# Fitting a helical minibinder to a Chloroflexota DNA methyltransferase

This site poses a mixed chemical problem: its helices display aromatic and aliphatic side chains among charged ones, so a partner must cover greasy surface without stranding a charge away from water. The target is an adenine-specific, site-specific DNA methyltransferase from Chloroflexota, possibly just one domain of it.

Target sequence: MTNSAKNKENKVHKELWSVATAVRDARYTAAVAAYENARMDGLCHDGAWECALAAMRSADFTSIVTKVLTEK

The first working design was an 86-residue minibinder with two helices: MDKEKLIKMLIKFGKKNFSKIFDKVEKLLDPEQKKYLKKIRKEEKKAGGDGEKVKKLFKKLLKAFGNAVKKVLLQELKKAIKLFDQ

Predicted starting complex, target first:
Amino acid sequence: MTNSAKNKENKVHKELWSVATAVRDARYTAAVAAYENARMDGLCHDGAWECALAAMRSADFTSIVTKVLTEK
Amino acid sequence: MDKEKLIKMLIKFGKKNFSKIFDKVEKLLDPEQKKYLKKIRKEEKKAGGDGEKVKKLFKKLLKAFGNAVKKVLLQELKKAIKLFDQ
Repeated sequence: MTNSAKNKENKVHKELWSVATAVRDARYTAAVAAYENARMDGLCHDGAWECALAAMRSADFTSIVTKVLTEK
Repeated sequence: MDKEKLIKMLIKFGKKNFSKIFDKVEKLLDPEQKKYLKKIRKEEKKAGGDGEKVKKLFKKLLKAFGNAVKKVLLQELKKAIKLFDQ
């Protein structure tokens, strides 16, 4: 492995780390909001938890990847 | 360009694979989920509703899920990049 190839791999790894971090933060935020909205709508804790998991599973990916990799 | 190629690959990968990644996360955290939900039900009997303790327990569990998502996603993205980076 050449030094140039190793440097490119390290740069890509840092970008993947940044994307994964942003995905975590965005999905956590979406899940908290979904939980709180479900509780305001009158769902029990178990029901609100399922709403939070569904939000975490389905939260947007495309705009997060685009923002993270184009803003730098 | 490498960055545009990376963006396209990540979007395609995420759309196709994230549900499977989340399934892995749910399996990994099933014991933790059961433990926390038991604590939350116990705490709710005391507090009678949506107390600050209950919110903190839910947020801790959601943080554990988020951290697992990051870890598993990063592992899967590294694998995908090795195959893609030609």

All structures and binding outcomes here were predicted by a model rather than measured.

## Step 1: I11N and F58R

With I11N and F58R, predicted binding was greatly reduced. The binder's I11 had rested on target T62 and V65, and its F58 on target Y35, H45 and W49. The variant could not be placed reliably. Polar groups probably suited these largely nonpolar patches poorly, though neither edit can be blamed alone.

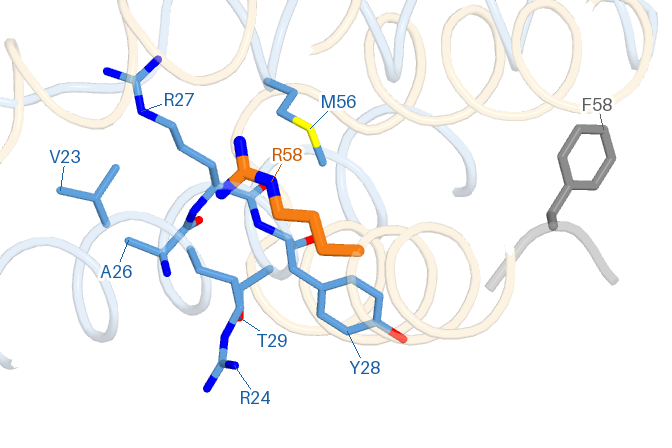
F58R overlaid on the earlier pose near target R24, R27 and Y28, with the old side chain gray, the new orange and target residues blue. Dashes in these pictures mark polar contacts in a single prediction; some don't hold up in repeat predictions, and the text doesn't count them.

## Step 2: I11M, K59R and L73I

Computed binding went down sharply with I11M, K59R and L73I. The arginine gained a salt bridge to target E36, but the methionine lost target V65. On helix 2, leucine 73 had touched target A20, V23 and F61, whereas isoleucine reached only V23, perhaps because it branches closer to the backbone.

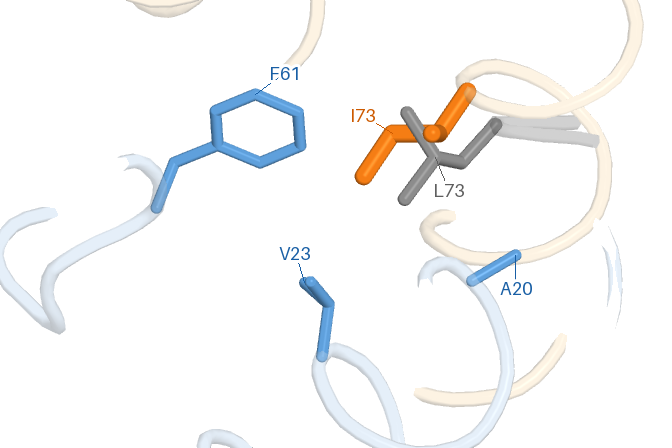
L73I beside target A20, V23 and F61.

## Step 3: L61M and I81V

L61M and I81V improved the modelled interface, and both entered the working design. Methionine lay against target W49 as leucine had, while the smaller valine kept target L16 and, in this model, let go of V12. Binder Y36 also settled against W49, but these modest shifts do not clearly explain the gain.

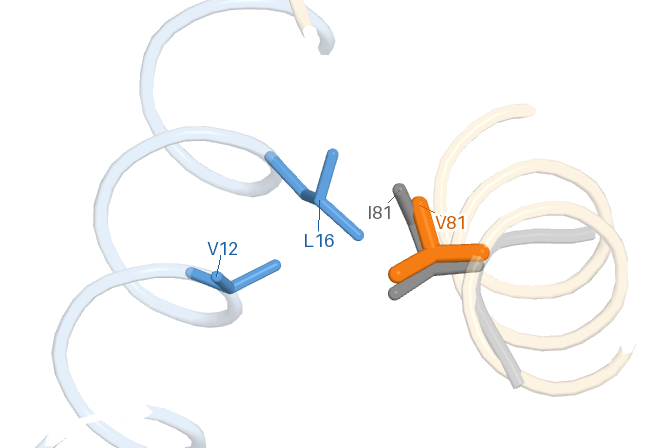
I81V beside target V12 and L16.

## Step 4: F18E, E44F and K70R

The variant carrying F18E, E44F and K70R was predicted to bind far more weakly. Glutamate 18 gave up the ring's contacts with target V23, R57 and A59 and approached the like-charged D60. Phenylalanine 44 lost a hydrogen bond to the backbone of target H45. Arginine 70 reproduced the lysine's contacts, so the visible losses lay mainly on helix 1.

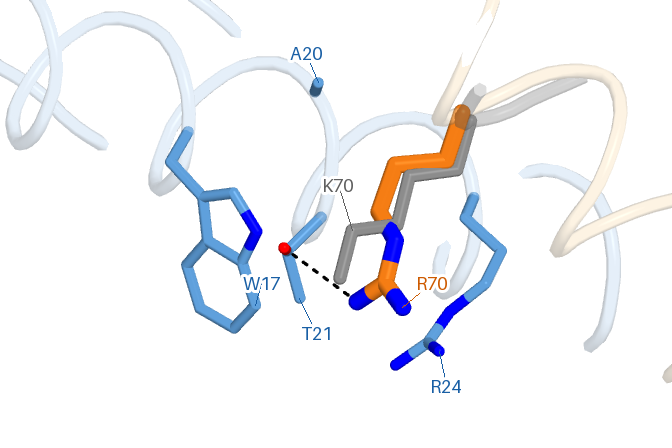
K70R among target W17, A20, T21 and R24.

## Step 5: K70Q and K78E

K70Q and K78E left predicted binding essentially unchanged and were not kept. Glutamine lost target W17 but preserved the hydrogen bond to T21 and the packing against A20 and R24. Glutamate 78 gained a hydrogen bond to target H13. In this pairing, a positive charge at binder position 70 seemed dispensable.

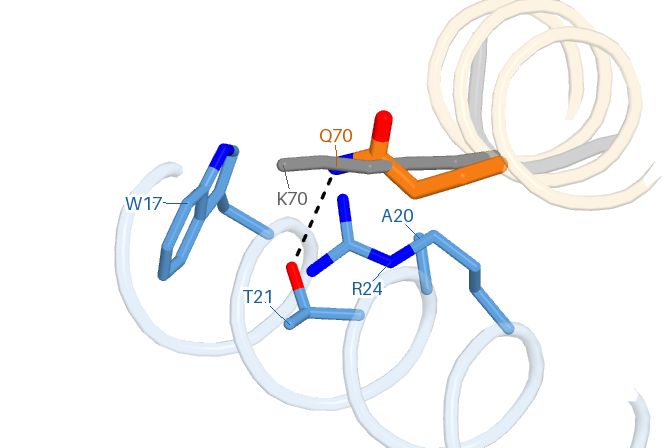
K70Q with target W17, A20, T21 and R24.

## Step 6: D23K and K70D

The modelled interface deteriorated badly with D23K and K70D. Reversing the charge at binder position 23 removed its salt bridge to target R57. The short aspartate 70 paired with target R24 and R27 but abandoned W17, A20 and T21. The new ion pairs apparently could not repay the combined losses.

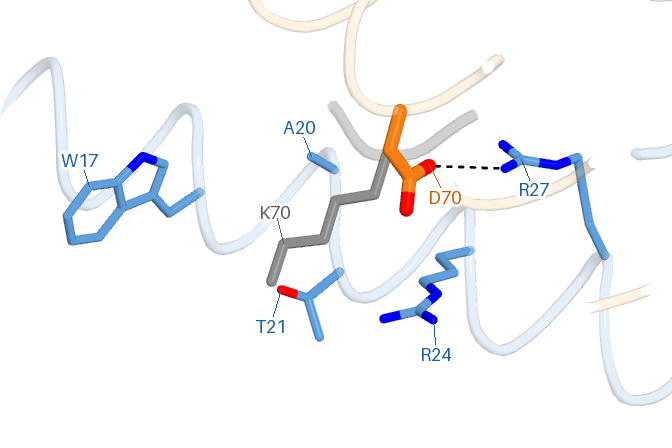
K70D near target W17, T21, R24 and R27.

## Step 7: F18P, Q33R and D50L

Computed binding held roughly level with F18P, Q33R and D50L, so the working design stood. Proline 18 lost the ring's target contacts, while arginine 33 stayed on target W49 and added a salt bridge to D46. Leucine 50, in the loop, only grazed target R39. Either gains offset losses or binder F18 contributed little.

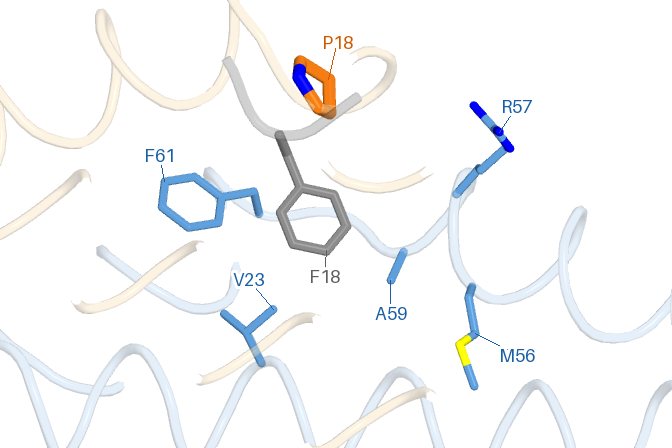
F18P near target V23, R57, A59 and F61.

## Step 8: K15E, Q33V and K55L

With K15E, Q33V and K55L, the binder was predicted to bind more tightly, and all three were carried forward. Glutamate 15 lost a hydrogen bond to target T62, and leucine 55 merely brushed target E36. Valine 33 gave up glutamine's hydrogen bond to target W49 but stayed against the ring, while binder F13 gained target F61. Better nonpolar packing is a plausible explanation, although no edit was isolated.

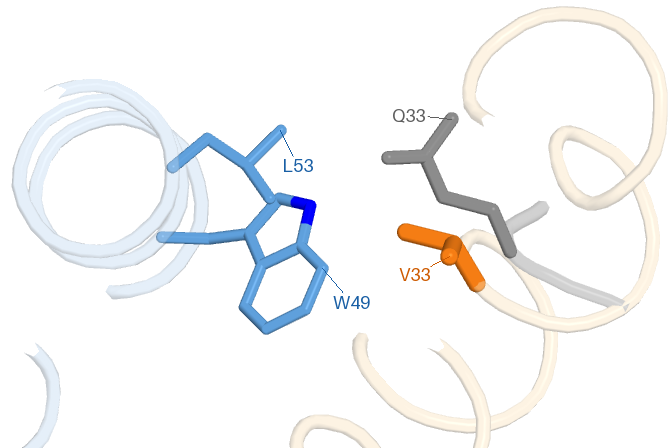
Q33V beside target W49 and L53.

## Step 9: M1G and E44K

M1G and E44K together were expected to hurt binding. The terminal methionine had scarcely reached target K8, whereas binder E44 had formed a salt bridge with target R39. Neither replacement held a steady contact. Swapping an acid for a base beside that arginine seems the likelier cause.

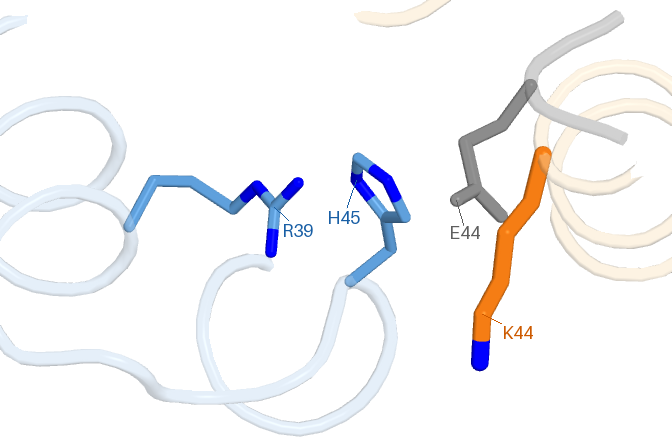
E44K near target R39 and H45.

## Step 10: L10Y, E26Y and L77P

Predicted binding fell steeply with L10Y, E26Y and L77P, and no dependable arrangement of the complex emerged. Both binder leucines had covered target L16, and the glutamate had paired with target R57. Proline may also have disrupted helix 2, since it cannot donate a backbone hydrogen bond.

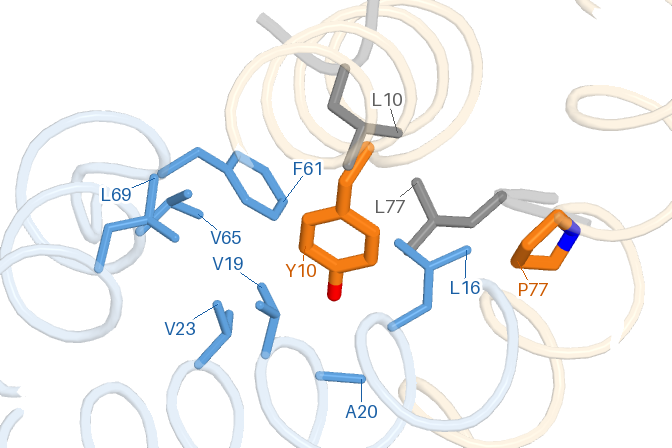
L10Y and L77P near target L16, F61 and V65.

## Step 11: K3R, L37G and K70R

Computed binding went down with K3R, L37G and K70R. Both arginines preserved the lysines' contacts, although arginine 3 approached the positive target K11. Leucine 37 had covered target H45, D46 and W49, whereas glycine hardly reached H45. Removing that side chain probably left a gap and may have loosened helix 1.

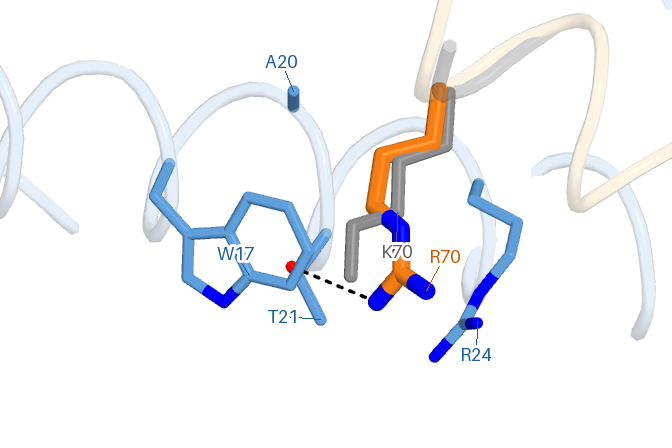
K70R against target W17, A20, T21 and R24.

## Step 12: I40Y, L55R and K70E

I40Y, L55R and K70E greatly reduced predicted binding. Tyrosine 40 added hydrogen bonds to target Y35 and R39, and arginine 55 found no stable partner. Glutamate 70 formed a salt bridge with target R24 and lost W17, as the tolerated glutamine had also lost it. These contacts do not explain so large a drop.

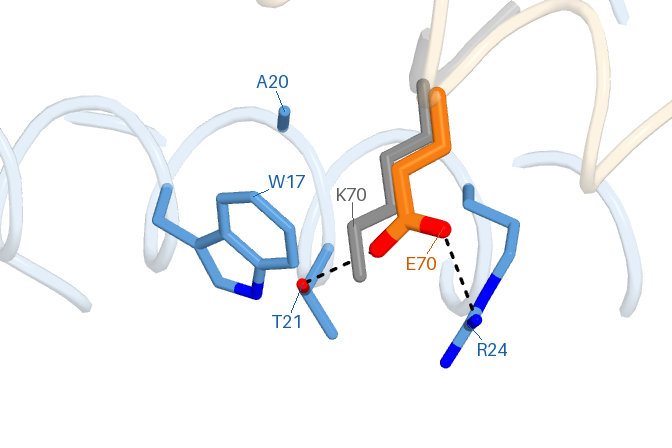
K70E beside target W17, A20, T21 and R24.

## Step 13: K59L and L62D

After K59L and L62D, the modelled interface deteriorated severely. Binder position 59 shifted from target V32 to Y28. Leucine 62 had nestled among target Y28, A31, W49 and M56, but aspartate retained only Y28. Taking a carboxylate out of water into such a greasy hollow was probably costly.

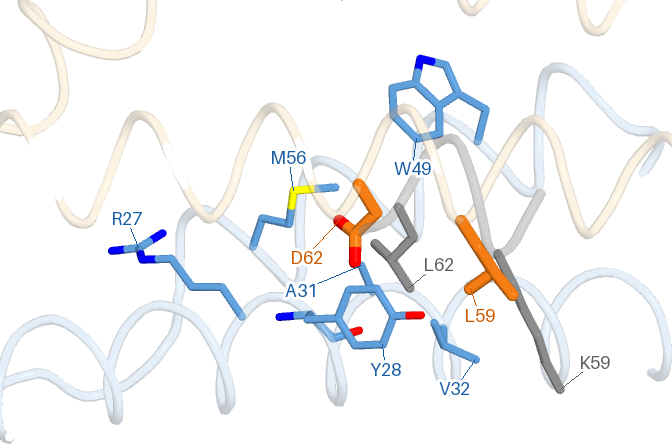
L62D and K59L among target Y28, V32, W49 and M56.

## Step 14: L62N and K70S

The L62N and K70S variant was predicted to bind much more weakly. Asparagine 62 hydrogen-bonded to the backbone of target Y28 but lost A31, W49 and M56. Serine 70 reached the backbone of target A20 but lost W17 and T21. Small polar groups apparently could not replace the larger side chains' packing.

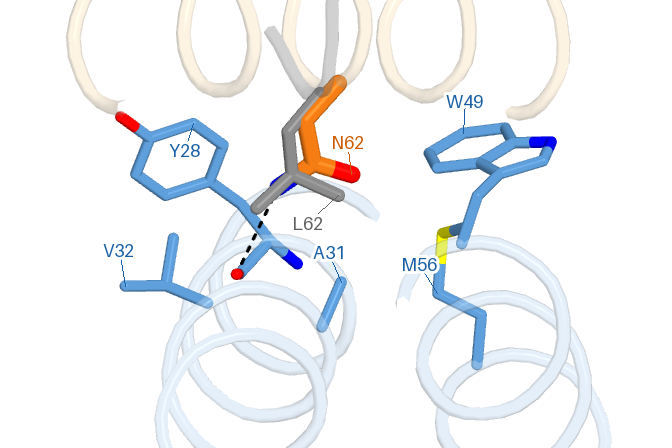
L62N among target Y28, A31, W49 and M56.

## Step 15: L10Q and E26G

L10Q and E26G sent computed binding far down. Glutamine 10 still touched target L16 and V65 and added V19, but its amide probably lacked good partners among these hydrocarbons. Glycine 26 lost both the salt bridge to target R57 and the packing against L53. Either edit could have dominated.

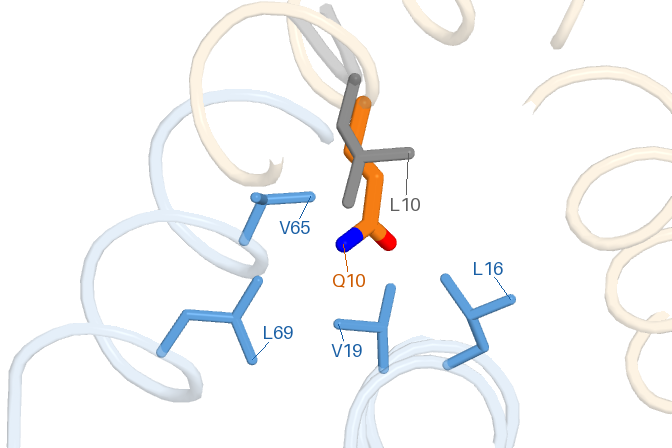
L10Q beside target L16, V19 and V65.

## Step 16: L10Y and D50E

L10Y with D50E was expected to hurt binding greatly. Tyrosine 10 left target L16 and V65 for V19, V23 and F61, suggesting that it was too bulky for the leucine's place. Glutamate 50 kept the salt bridge to target R39 and exchanged a hydrogen bond to H45 for one to Y35, seemingly the milder change.

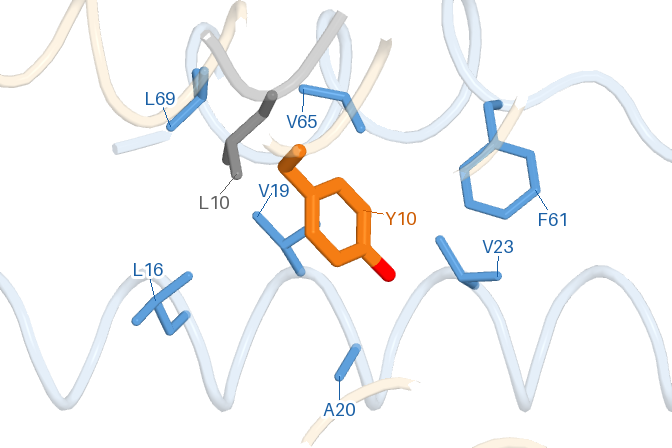
L10Y among target L16, V19, V23, F61 and V65.

## Step 17: I7V, L10Q and F58L

Predicted binding was much reduced by I7V, L10Q and F58L. Valine 7 lost target V65, and glutamine 10 again sat among nonpolar side chains. Leucine 58 kept target Y35 and W49 but fell short of V32 and A52. Packing thus appeared to thin at both ends of the interface.

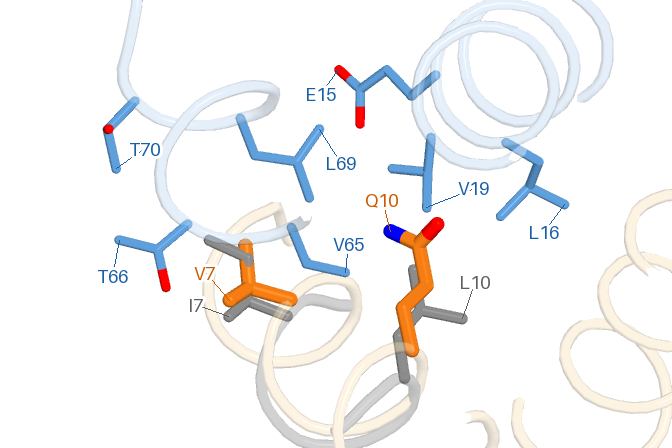
L10Q and I7V near target L16, V19, V65 and L69.

## Step 18: F58L, L73I and K78D

With F58L, L73I and K78D, computed binding dropped steeply. Leucine 58 again missed target V32 and A52, isoleucine 73 held no steady contact, and aspartate 78 only skimmed target H13. The first two edits preserved hydrophobicity, which suggests that shape and reach also mattered.

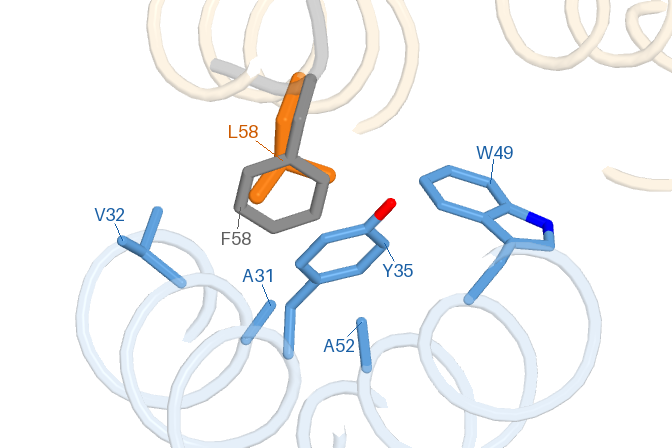
F58L among target V32, Y35, W49 and A52.

## The resulting design and what the target wants

The best design came from step 8 and carried K15E, Q33V, K55L, L61M and I81V. Its predicted binding was far better than that of the start, and its interface was modelled with confidence.

Final sequence: MDKEKLIKMLIKFGEKNFSKIFDKVEKLLDPEVKKYLKKIRKEEKKAGGDGEKVLKLFKKMLKAFGNAVKKVLLQELKKAVKLFDQ

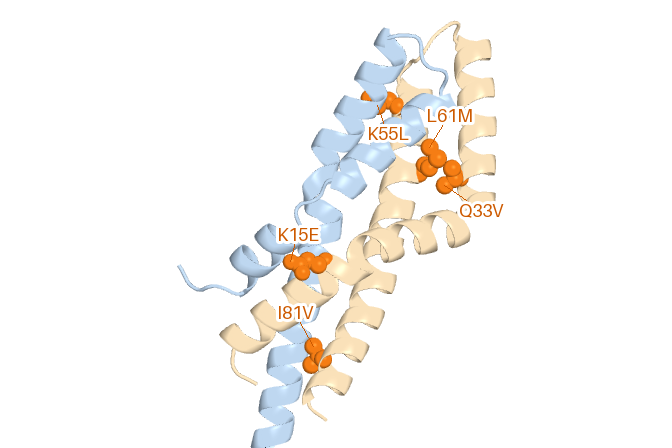
The final complex, with the target pale blue, the binder pale orange and the changed side chains as orange spheres.

Because edits always came in groups, preferences at single positions remain inferences. The predictions favor a closely fitted nonpolar core. Binder L10 and L77 cover target L16, and binder L73 meets target A20, V23 and F61. Target W49 is surrounded by binder V33, L37, F58, M61, L62 and F65, with a full aromatic ring favored at 58 and leucine at 62.

Around that core, they favor acids facing the target's arginines: binder D23 and E26 at R57, and binder E44 and the more replaceable D50 at R39. Binder position 70 appears best served by lysine or glutamine, lying along target A20 and R24 and hydrogen-bonding to T21.

The predictions argue against polar or oversized residues in the core, isoleucine at binder position 73, glycine or proline in place of its contacting leucines, and reversed charges on its paired acids. Variants that gained salt bridges or hydrogen bonds while surrendering packing usually had weaker computed binding.